Mutating a minibinder against a DUF3781 domain-containing protein

The target is the DUF3781 domain-containing protein from Loigolactobacillus backii.

Target sequence: MLTQVTELGHCKGSEIKEYLQKKLSHISSLNSLKHEITNSVCYTLLVYNRINKKLKKAFTNHQIEDLVKACINDADSILKKGKNYYVNCSNPGISLTINANNYRVITANNLC

Starting binder sequence: NNQNEELKQELIRRIKEIVNAALTSRSMERALIEIERLLKEYESKGVKVSPSFYKMIKEAKAMLKKIMSQ

Predicted starting complex, target first:
Amino acid sequence: MLTQVTELGHCKGSEIKEYLQKKLSHISSLNSLKHEITNSVCYTLLVYNRINKKLKKAFTNHQIEDLVKACINDADSILKKGKNYYVNCSNPGISLTINANNYRVITANNLC
Amino acid sequence: NNQNEELKQELIRRIKEIVNAALTSRSMERALIEIERLLKEYESKGVKVSPSFYKMIKEAKAMLKKIMSQ
Repeated sequence: MLTQVTELGHCKGSEIKEYLQKKLSHISSLNSLKHEITNSVCYTLLVYNRINKKLKKAFTNHQIEDLVKACINDADSILKKGKNYYVNCSNPGISLTINANNYRVITANNLC
Repeated sequence: NNQNEELKQELIRRIKEIVNAALTSRSMERALIEIERLLKEYESKGVKVSPSFYKMIKEAKAMLKKIMSQ
């Protein structure tokens, strides 16, 4: 006799709520970190040539700065390892290495 | 019944998959819209979804909108 309907929200709702809250907290932290890095990112004179060499491009300095900011804003992940942030942006497939103390761009690499 | 329990478990699995795949604020926005579509789909199949679940989704959308406006 199946006369009662089991509601989704009573038994499993708290599990999904915790999972969703954890994910939203992660996204919030990632966005905060994107703002922190974007607002403080800076460049040494030599890094522009390094980035062009690594990416096999001939961008101007302004084009490199625009690319770096776009990659930070669109990043799928930002991991702090040792003294550096590693910023991974799957579109356009670039990884940035940025000093976490002074926000200097150290290098960029193609992910593919 | 057993069919409704199977549908409920399938709905939970699909919700978790959608949330897990959302890596950014923009993809999470799309994920929350898709979750609402799934809730309505499964309700049409006989799964009862509590108002507290819909409130949770509404609260998540509000929180995400705040995150995206920073």

Every structure and outcome here was computed, and none rests on a binding measurement.

The first design changed Asn4→Val in the binder's helix 1, and predicted affinity was about the same. Neither the amide nor the small hydrophobic side chain made steady contact with the target, so the swap probably had little to act on. The starting binder remained the reference, meaning the best design so far, on which each new one was built.

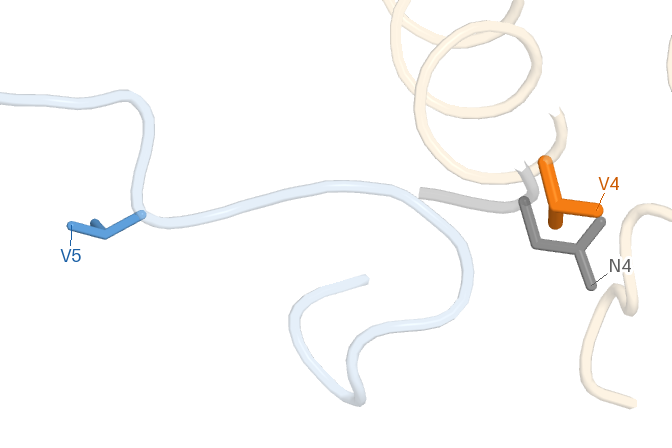
Asn4→Val near target Val5, with the old side chain in gray, the new one in orange and the target in blue. These views use one predicted model apiece and draw its polar contacts as dashes; the description keeps to bonds found in a majority of the models.

Combining Ile12→Met in helix 1 with Leu32→Glu in helix 2 gave a far poorer predicted binder. Ile12 had packed against target Leu8, Lys12 and Ile16, while Leu32 had grazed target Leu20. The variant had no reliable pose, so its contacts were unknown. Putting a charge beside a leucine may have been costly, but the methionine could not be cleared of blame. Both were dropped.

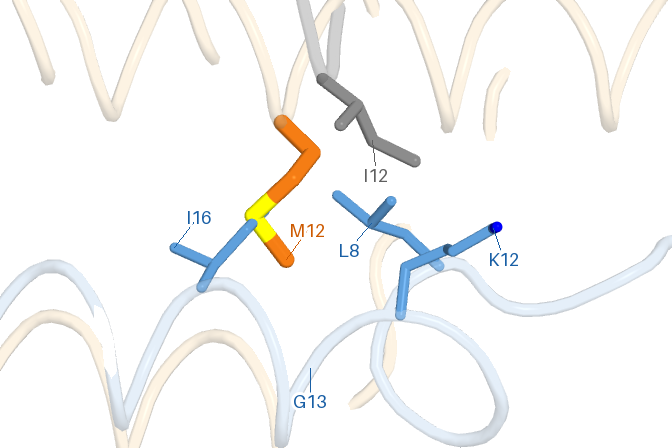
Ile12→Met laid onto the earlier pose, with target Leu8, Lys12, Gly13 and Ile16.

With Ile12→Ala alone, predicted affinity hardly moved. Alanine no longer reached target Leu8 and only brushed target Lys12 and Ile16. That suggested the isoleucine's packing contributed less than its appearance implied. The reference kept Ile12.

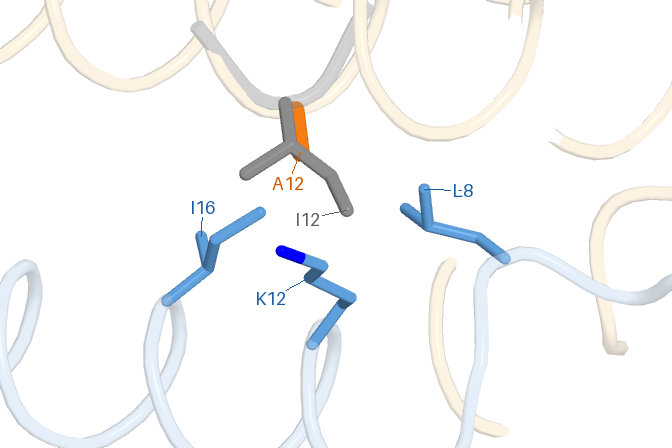
Ile12→Ala with target Leu8, Lys12 and Ile16.

Ala22→Thr, in the loop after helix 1, made neither a better nor a poorer predicted binder. Both residues formed a backbone hydrogen bond with target Lys23, a bond that needs no particular side chain. Binder Asn20 gained packing against target Tyr19 without evident benefit, and the mutation was not kept.

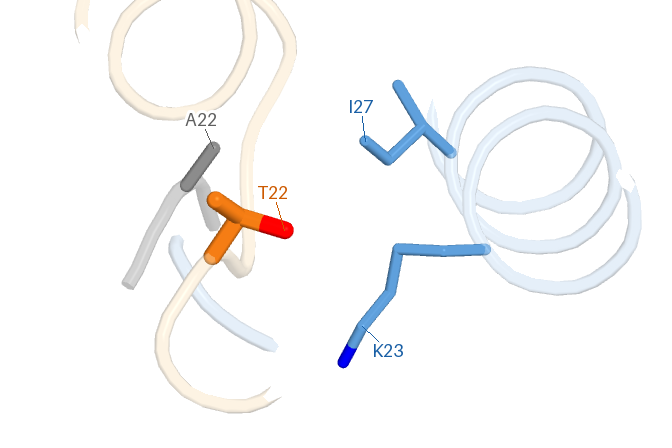
Ala22→Thr with target Lys23 and Ile27.

Gln9→Glu in helix 1 left predicted affinity essentially unchanged. The glutamine had just touched target Lys12, so a salt bridge was conceivable, but the glutamate made no steady contact. Binder Ile67 also lost its packing against target Asn31. The reference stayed as it was.

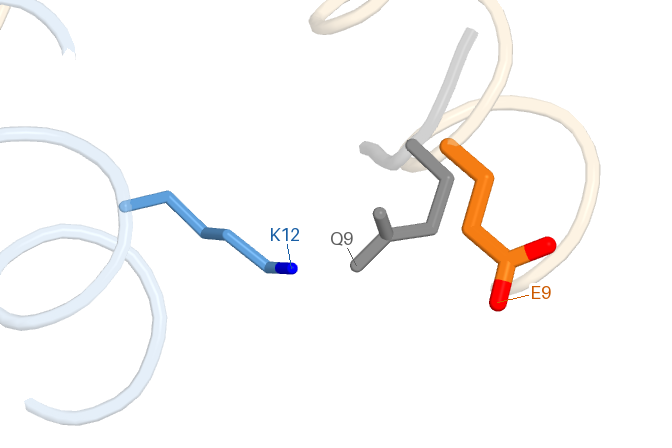
Gln9→Glu with target Lys12.

The next design paired Leu11→Arg in helix 1 with Ser52→Lys in helix 3, and was a comparable predicted binder. Leu11 had skimmed target Leu8, and the arginine skimmed target Thr6 and Leu8. Ser52 had lightly touched target Gly9, whereas the lysine found no lasting partner. Both sites seemed peripheral enough to accept a charge. A hydrogen bond also appeared between binder Ser25 and target Asn31, but neither mutation was carried forward.

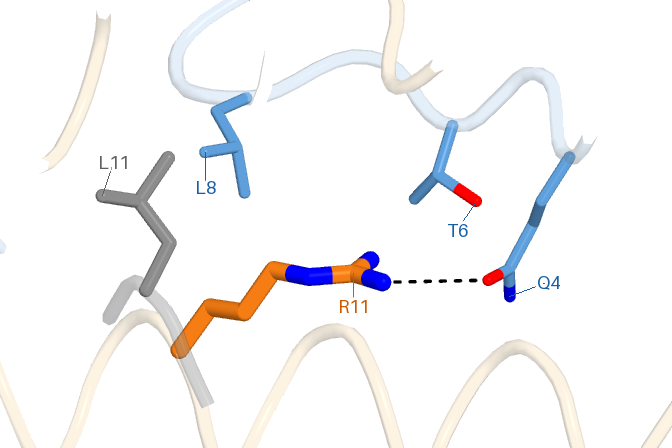
Leu11→Arg with target Gln4, Thr6 and Leu8.

Val19→Ile in helix 1 came with Ser50→Pro in the loop before helix 3, and predicted affinity was higher. The valine had packed against target Tyr19, Leu20 and Lys23; the isoleucine did so against Leu20 and Lys23. Ser50 had only grazed target Gly9 and His10, while the proline packed onto Gly9. An extra carbon may have filled the hydrophobic site better, and proline may have stiffened the loop while fitting close to the glycine. Neither mutation was tested alone, so the credit belonged to the pair. This design became the reference.

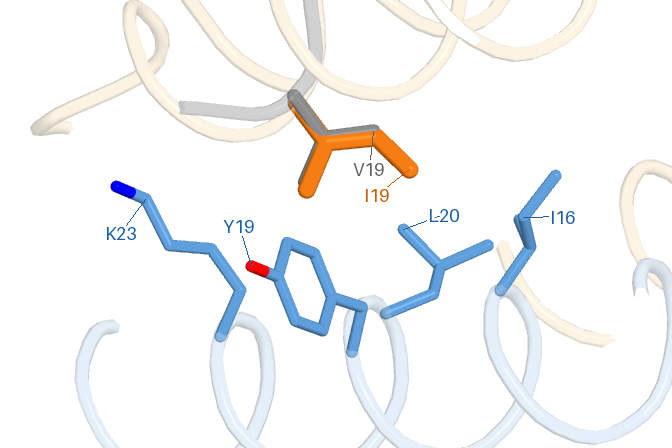
Val19→Ile with target Ile16, Tyr19, Leu20 and Lys23.

After Asn20→Ile and Ala22→Trp, at the end of helix 1 and in the following loop, predicted affinity was much lower. Both original residues had made backbone hydrogen bonds with target Lys23, and the variant could not be placed with confidence. Bulkier hydrophobic side chains may have crowded this close approach, although either could have been responsible. The pair was discarded.

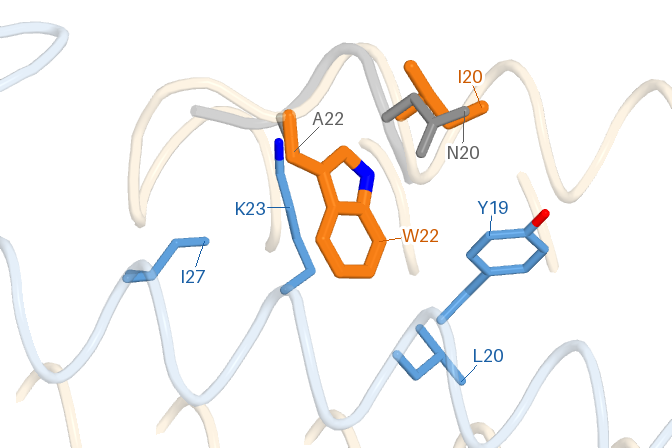
Ala22→Trp and Asn20→Ile with target Tyr19, Leu20, Lys23 and Ile27.

Ile12→Leu with Ala22→Glu produced a poorer predicted binder. The leucine only brushed target Lys12 and Ile16, where isoleucine had packed, and the glutamate retained the backbone bond to target Lys23. Binder Thr24 gained packing on target Asp76, while binder Met28 lost it on target Leu20. Alanine at binder position 12 had loosened the same contacts at no predicted cost, so these changes did not clearly explain the decline. Neither mutation was kept.

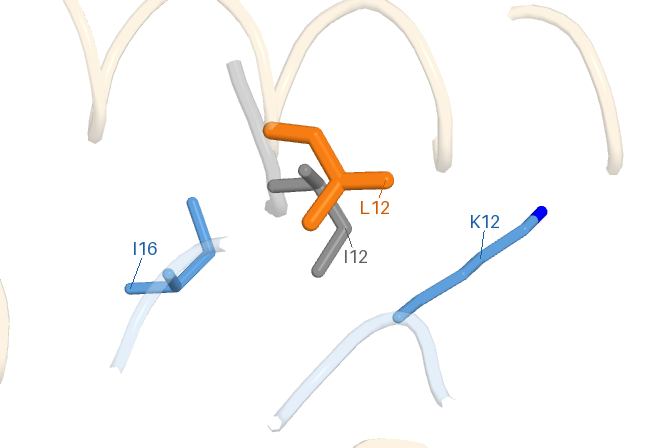
Ile12→Leu with target Lys12 and Ile16.

The design carrying Asn20→Trp and the loop mutation Thr24→Leu had far lower predicted affinity. Asn20's backbone bond to target Lys23 disappeared, as did Thr24's light contacts with target Ile27, Lys34, Asp74, Ala75 and Asp76. Neither replacement touched the target steadily. The pose shifted, separating binder Leu23 from target Asp76 and binder Leu64 from target Leu24, and breaking the salt bridge from binder Arg26 to target Asp74. Larger hydrophobic residues seemed ill suited to this partly polar region, though their effects could not be separated. The reference stood.

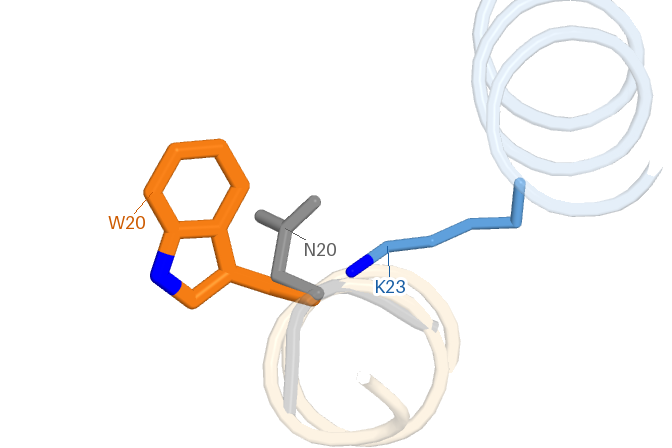
Asn20→Trp with target Lys23, the old binder laid onto the new pose.

Arg26→Lys in helix 2 together with Ala60→Val in helix 3 made a much poorer predicted binder. Arg26 had formed the salt bridge with target Asp74, and Ala60 had packed against target Leu20. No trustworthy pose emerged for the variant. Lysine keeps the charge but lacks arginine's hydrogen-bonding geometry, and valine needs more room than alanine, so either seemingly mild swap might have spoiled the fit. Both were set aside.

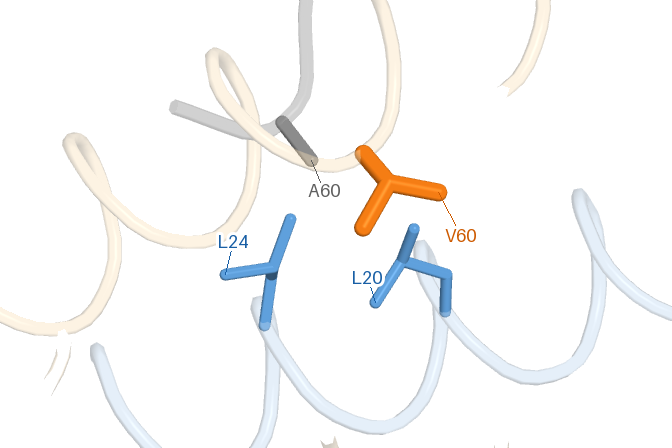
Ala60→Val laid onto the earlier pose, with target Leu20 and Leu24.

For Ile12→Val, predicted affinity stayed level. Valine preserved the packing against target Lys12 and Ile16, while binder Lys16 gained contact with target Glu15 and binder Met28 lost it with target Leu20. Like the alanine result, this suggested that the position could take a smaller side chain. Isoleucine was retained.

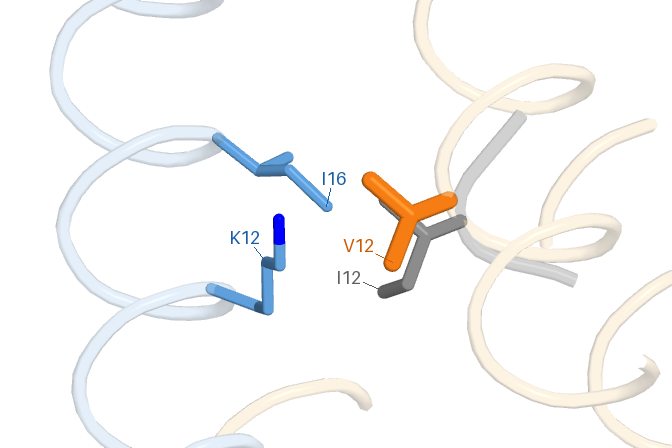
Ile12→Val with target Lys12 and Ile16.

Ser25→Asp, at the start of helix 2, yielded a better predicted binder. The serine had only lightly touched target Ile27 and Asn31, whereas the aspartate hydrogen-bonded to Asn31. A carboxylate reaches farther than serine's hydroxyl and is a strong acceptor for an amide, which plausibly explained the gain. Aspartate also tends to stabilize the beginning of a helix. This design became the reference.

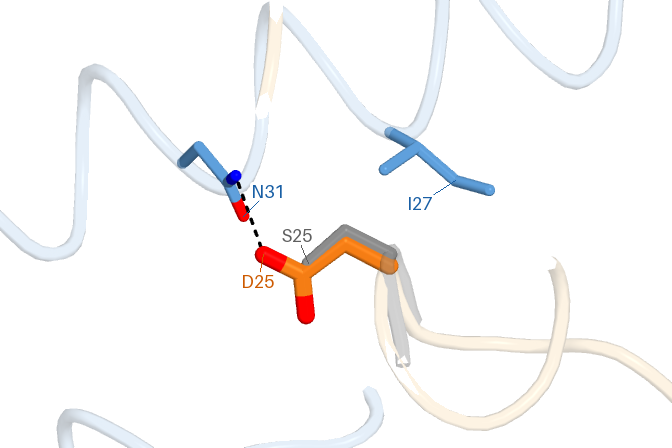
Ser25→Asp with target Ile27 and Asn31.

When Ile19→Tyr in helix 1 was combined with Ile67→Leu in helix 3, predicted affinity was far lower. The tyrosine still packed against target Tyr19 and Leu20, but met target Lys23 through a backbone hydrogen bond instead of packing. Leu67 kept contact with target Ser28 and exchanged target Leu24 for Ile27. Although binder Phe53 gained target Leu8, binder Ile12 and Ile15 both lost target Ile16, and binder Asn20 lost its bond to target Lys23. The large ring may have pushed helix 1 out of place, but the leucine could also have contributed. Neither was adopted.

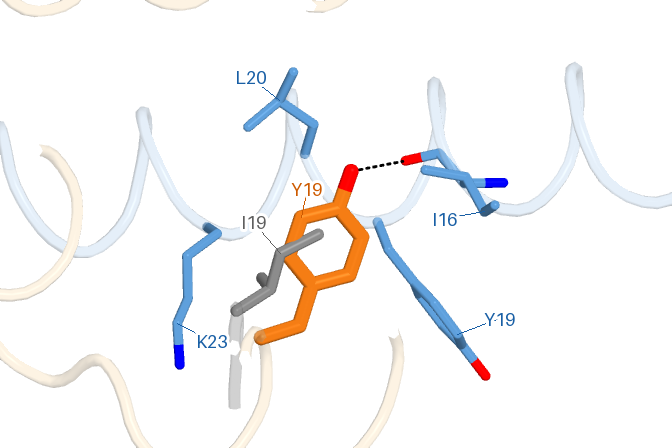
Ile19→Tyr with target Ile16, Tyr19, Leu20 and Lys23.

Lys16→His in helix 1 plus Leu64→Glu in helix 3 resulted in a far poorer predicted binder. Binder Lys16 had sat near the like charge of target Lys12, and Leu64 had packed against target Leu24. The variant took a different pose, with the histidine on target Leu24 and the glutamate on target Ile16. A charge at a leucine-to-leucine contact was a plausible cause, perhaps outweighing any relief of repulsion, though neither mutation was isolated. The reference was unchanged.

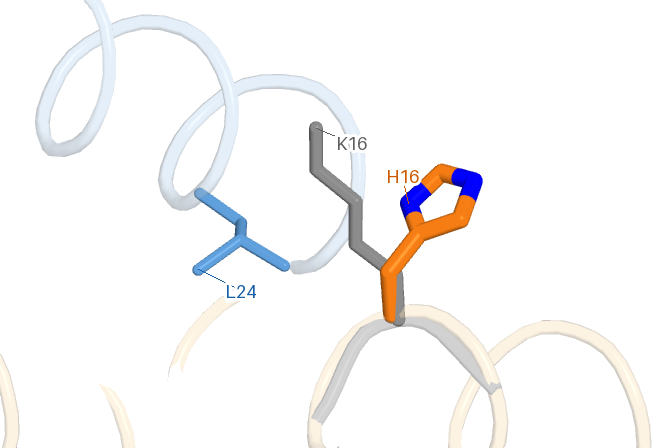
Lys16→His with target Leu24, the old binder laid onto the new pose.

Met63→Glu in helix 3 gave much the same predicted affinity. The glutamate packed against target Leu24 as methionine had, possibly using its carbon chain while leaving the charge exposed to water. Binder Lys16 gained packing on target Ile16 and Tyr19, binder Ile19 gained a backbone bond to target Lys23, and binder Phe53 lost target Ile16. The mutation was not carried forward.

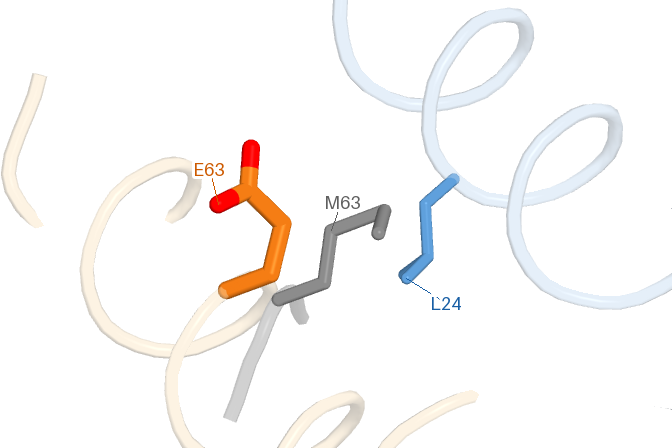
Met63→Glu with target Leu24.

Ser44→Ala in helix 2 was an equivalent predicted binder. Neither residue had steady contact with the target, so removing the hydroxyl presumably changed little at the interface. The serine stayed.

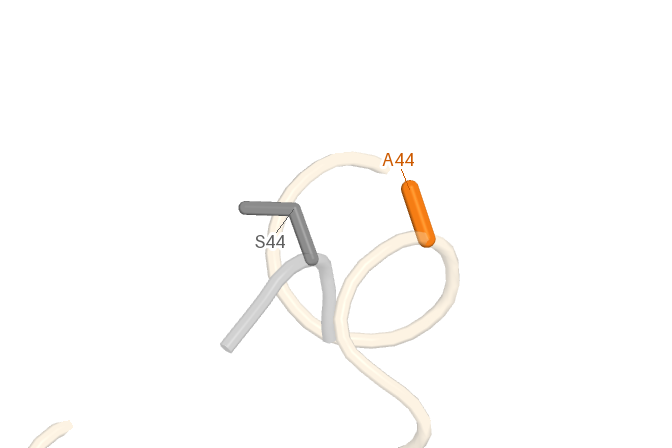
Ser44→Ala, with no target residue close enough to be drawn.

The best design overall carried Val19→Ile, Ser25→Asp and Ser50→Pro. It had a confidently modelled interface and was a far better predicted binder than the starting sequence.

Final binder sequence: NNQNEELKQELIRRIKEIINAALTDRSMERALIEIERLLKEYESKGVKVPPSFYKMIKEAKAMLKKIMSQ

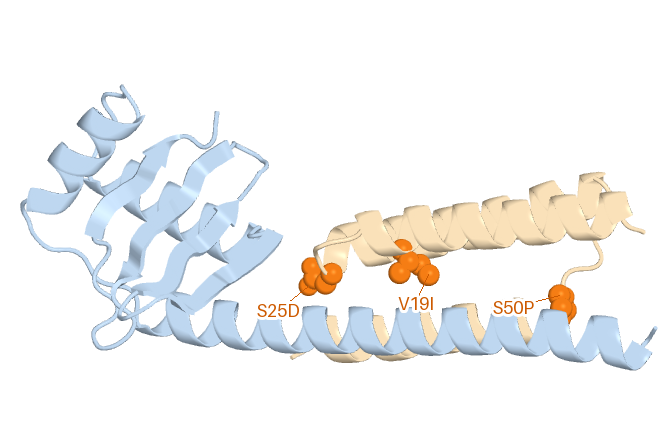
The final complex, with the target in pale blue, the binder in pale orange and the side chains that differ from the start as orange spheres.

The predictions favored hydrophobic coverage of target Ile16, Leu20, Leu24 and Ile27, supplied by binder Ile15, Ile19, Met28, Phe53, Met56, Leu64 and Ile67, although most of these were never varied. They favored a branched aliphatic residue at binder position 19, paired with proline at 50. Binder position 12 tolerated smaller side chains, and 63 tolerated glutamate.

Around that patch, the predictions favored aspartate at binder position 25 to bond with target Asn31, and compact residues at 20 and 22, where the backbone met target Lys23. Binder Leu23 against target Asp76 and the backbone bond from binder Gln70 to target His35 completed the edges.

The predictions argued against bulky hydrophobic residues at binder positions 20, 22 and 24, an aromatic ring at 19, acidic residues at 32 and 64, and replacing Arg26 or Ala60. Each of those warnings came from paired mutations, so the individual culprits remained uncertain.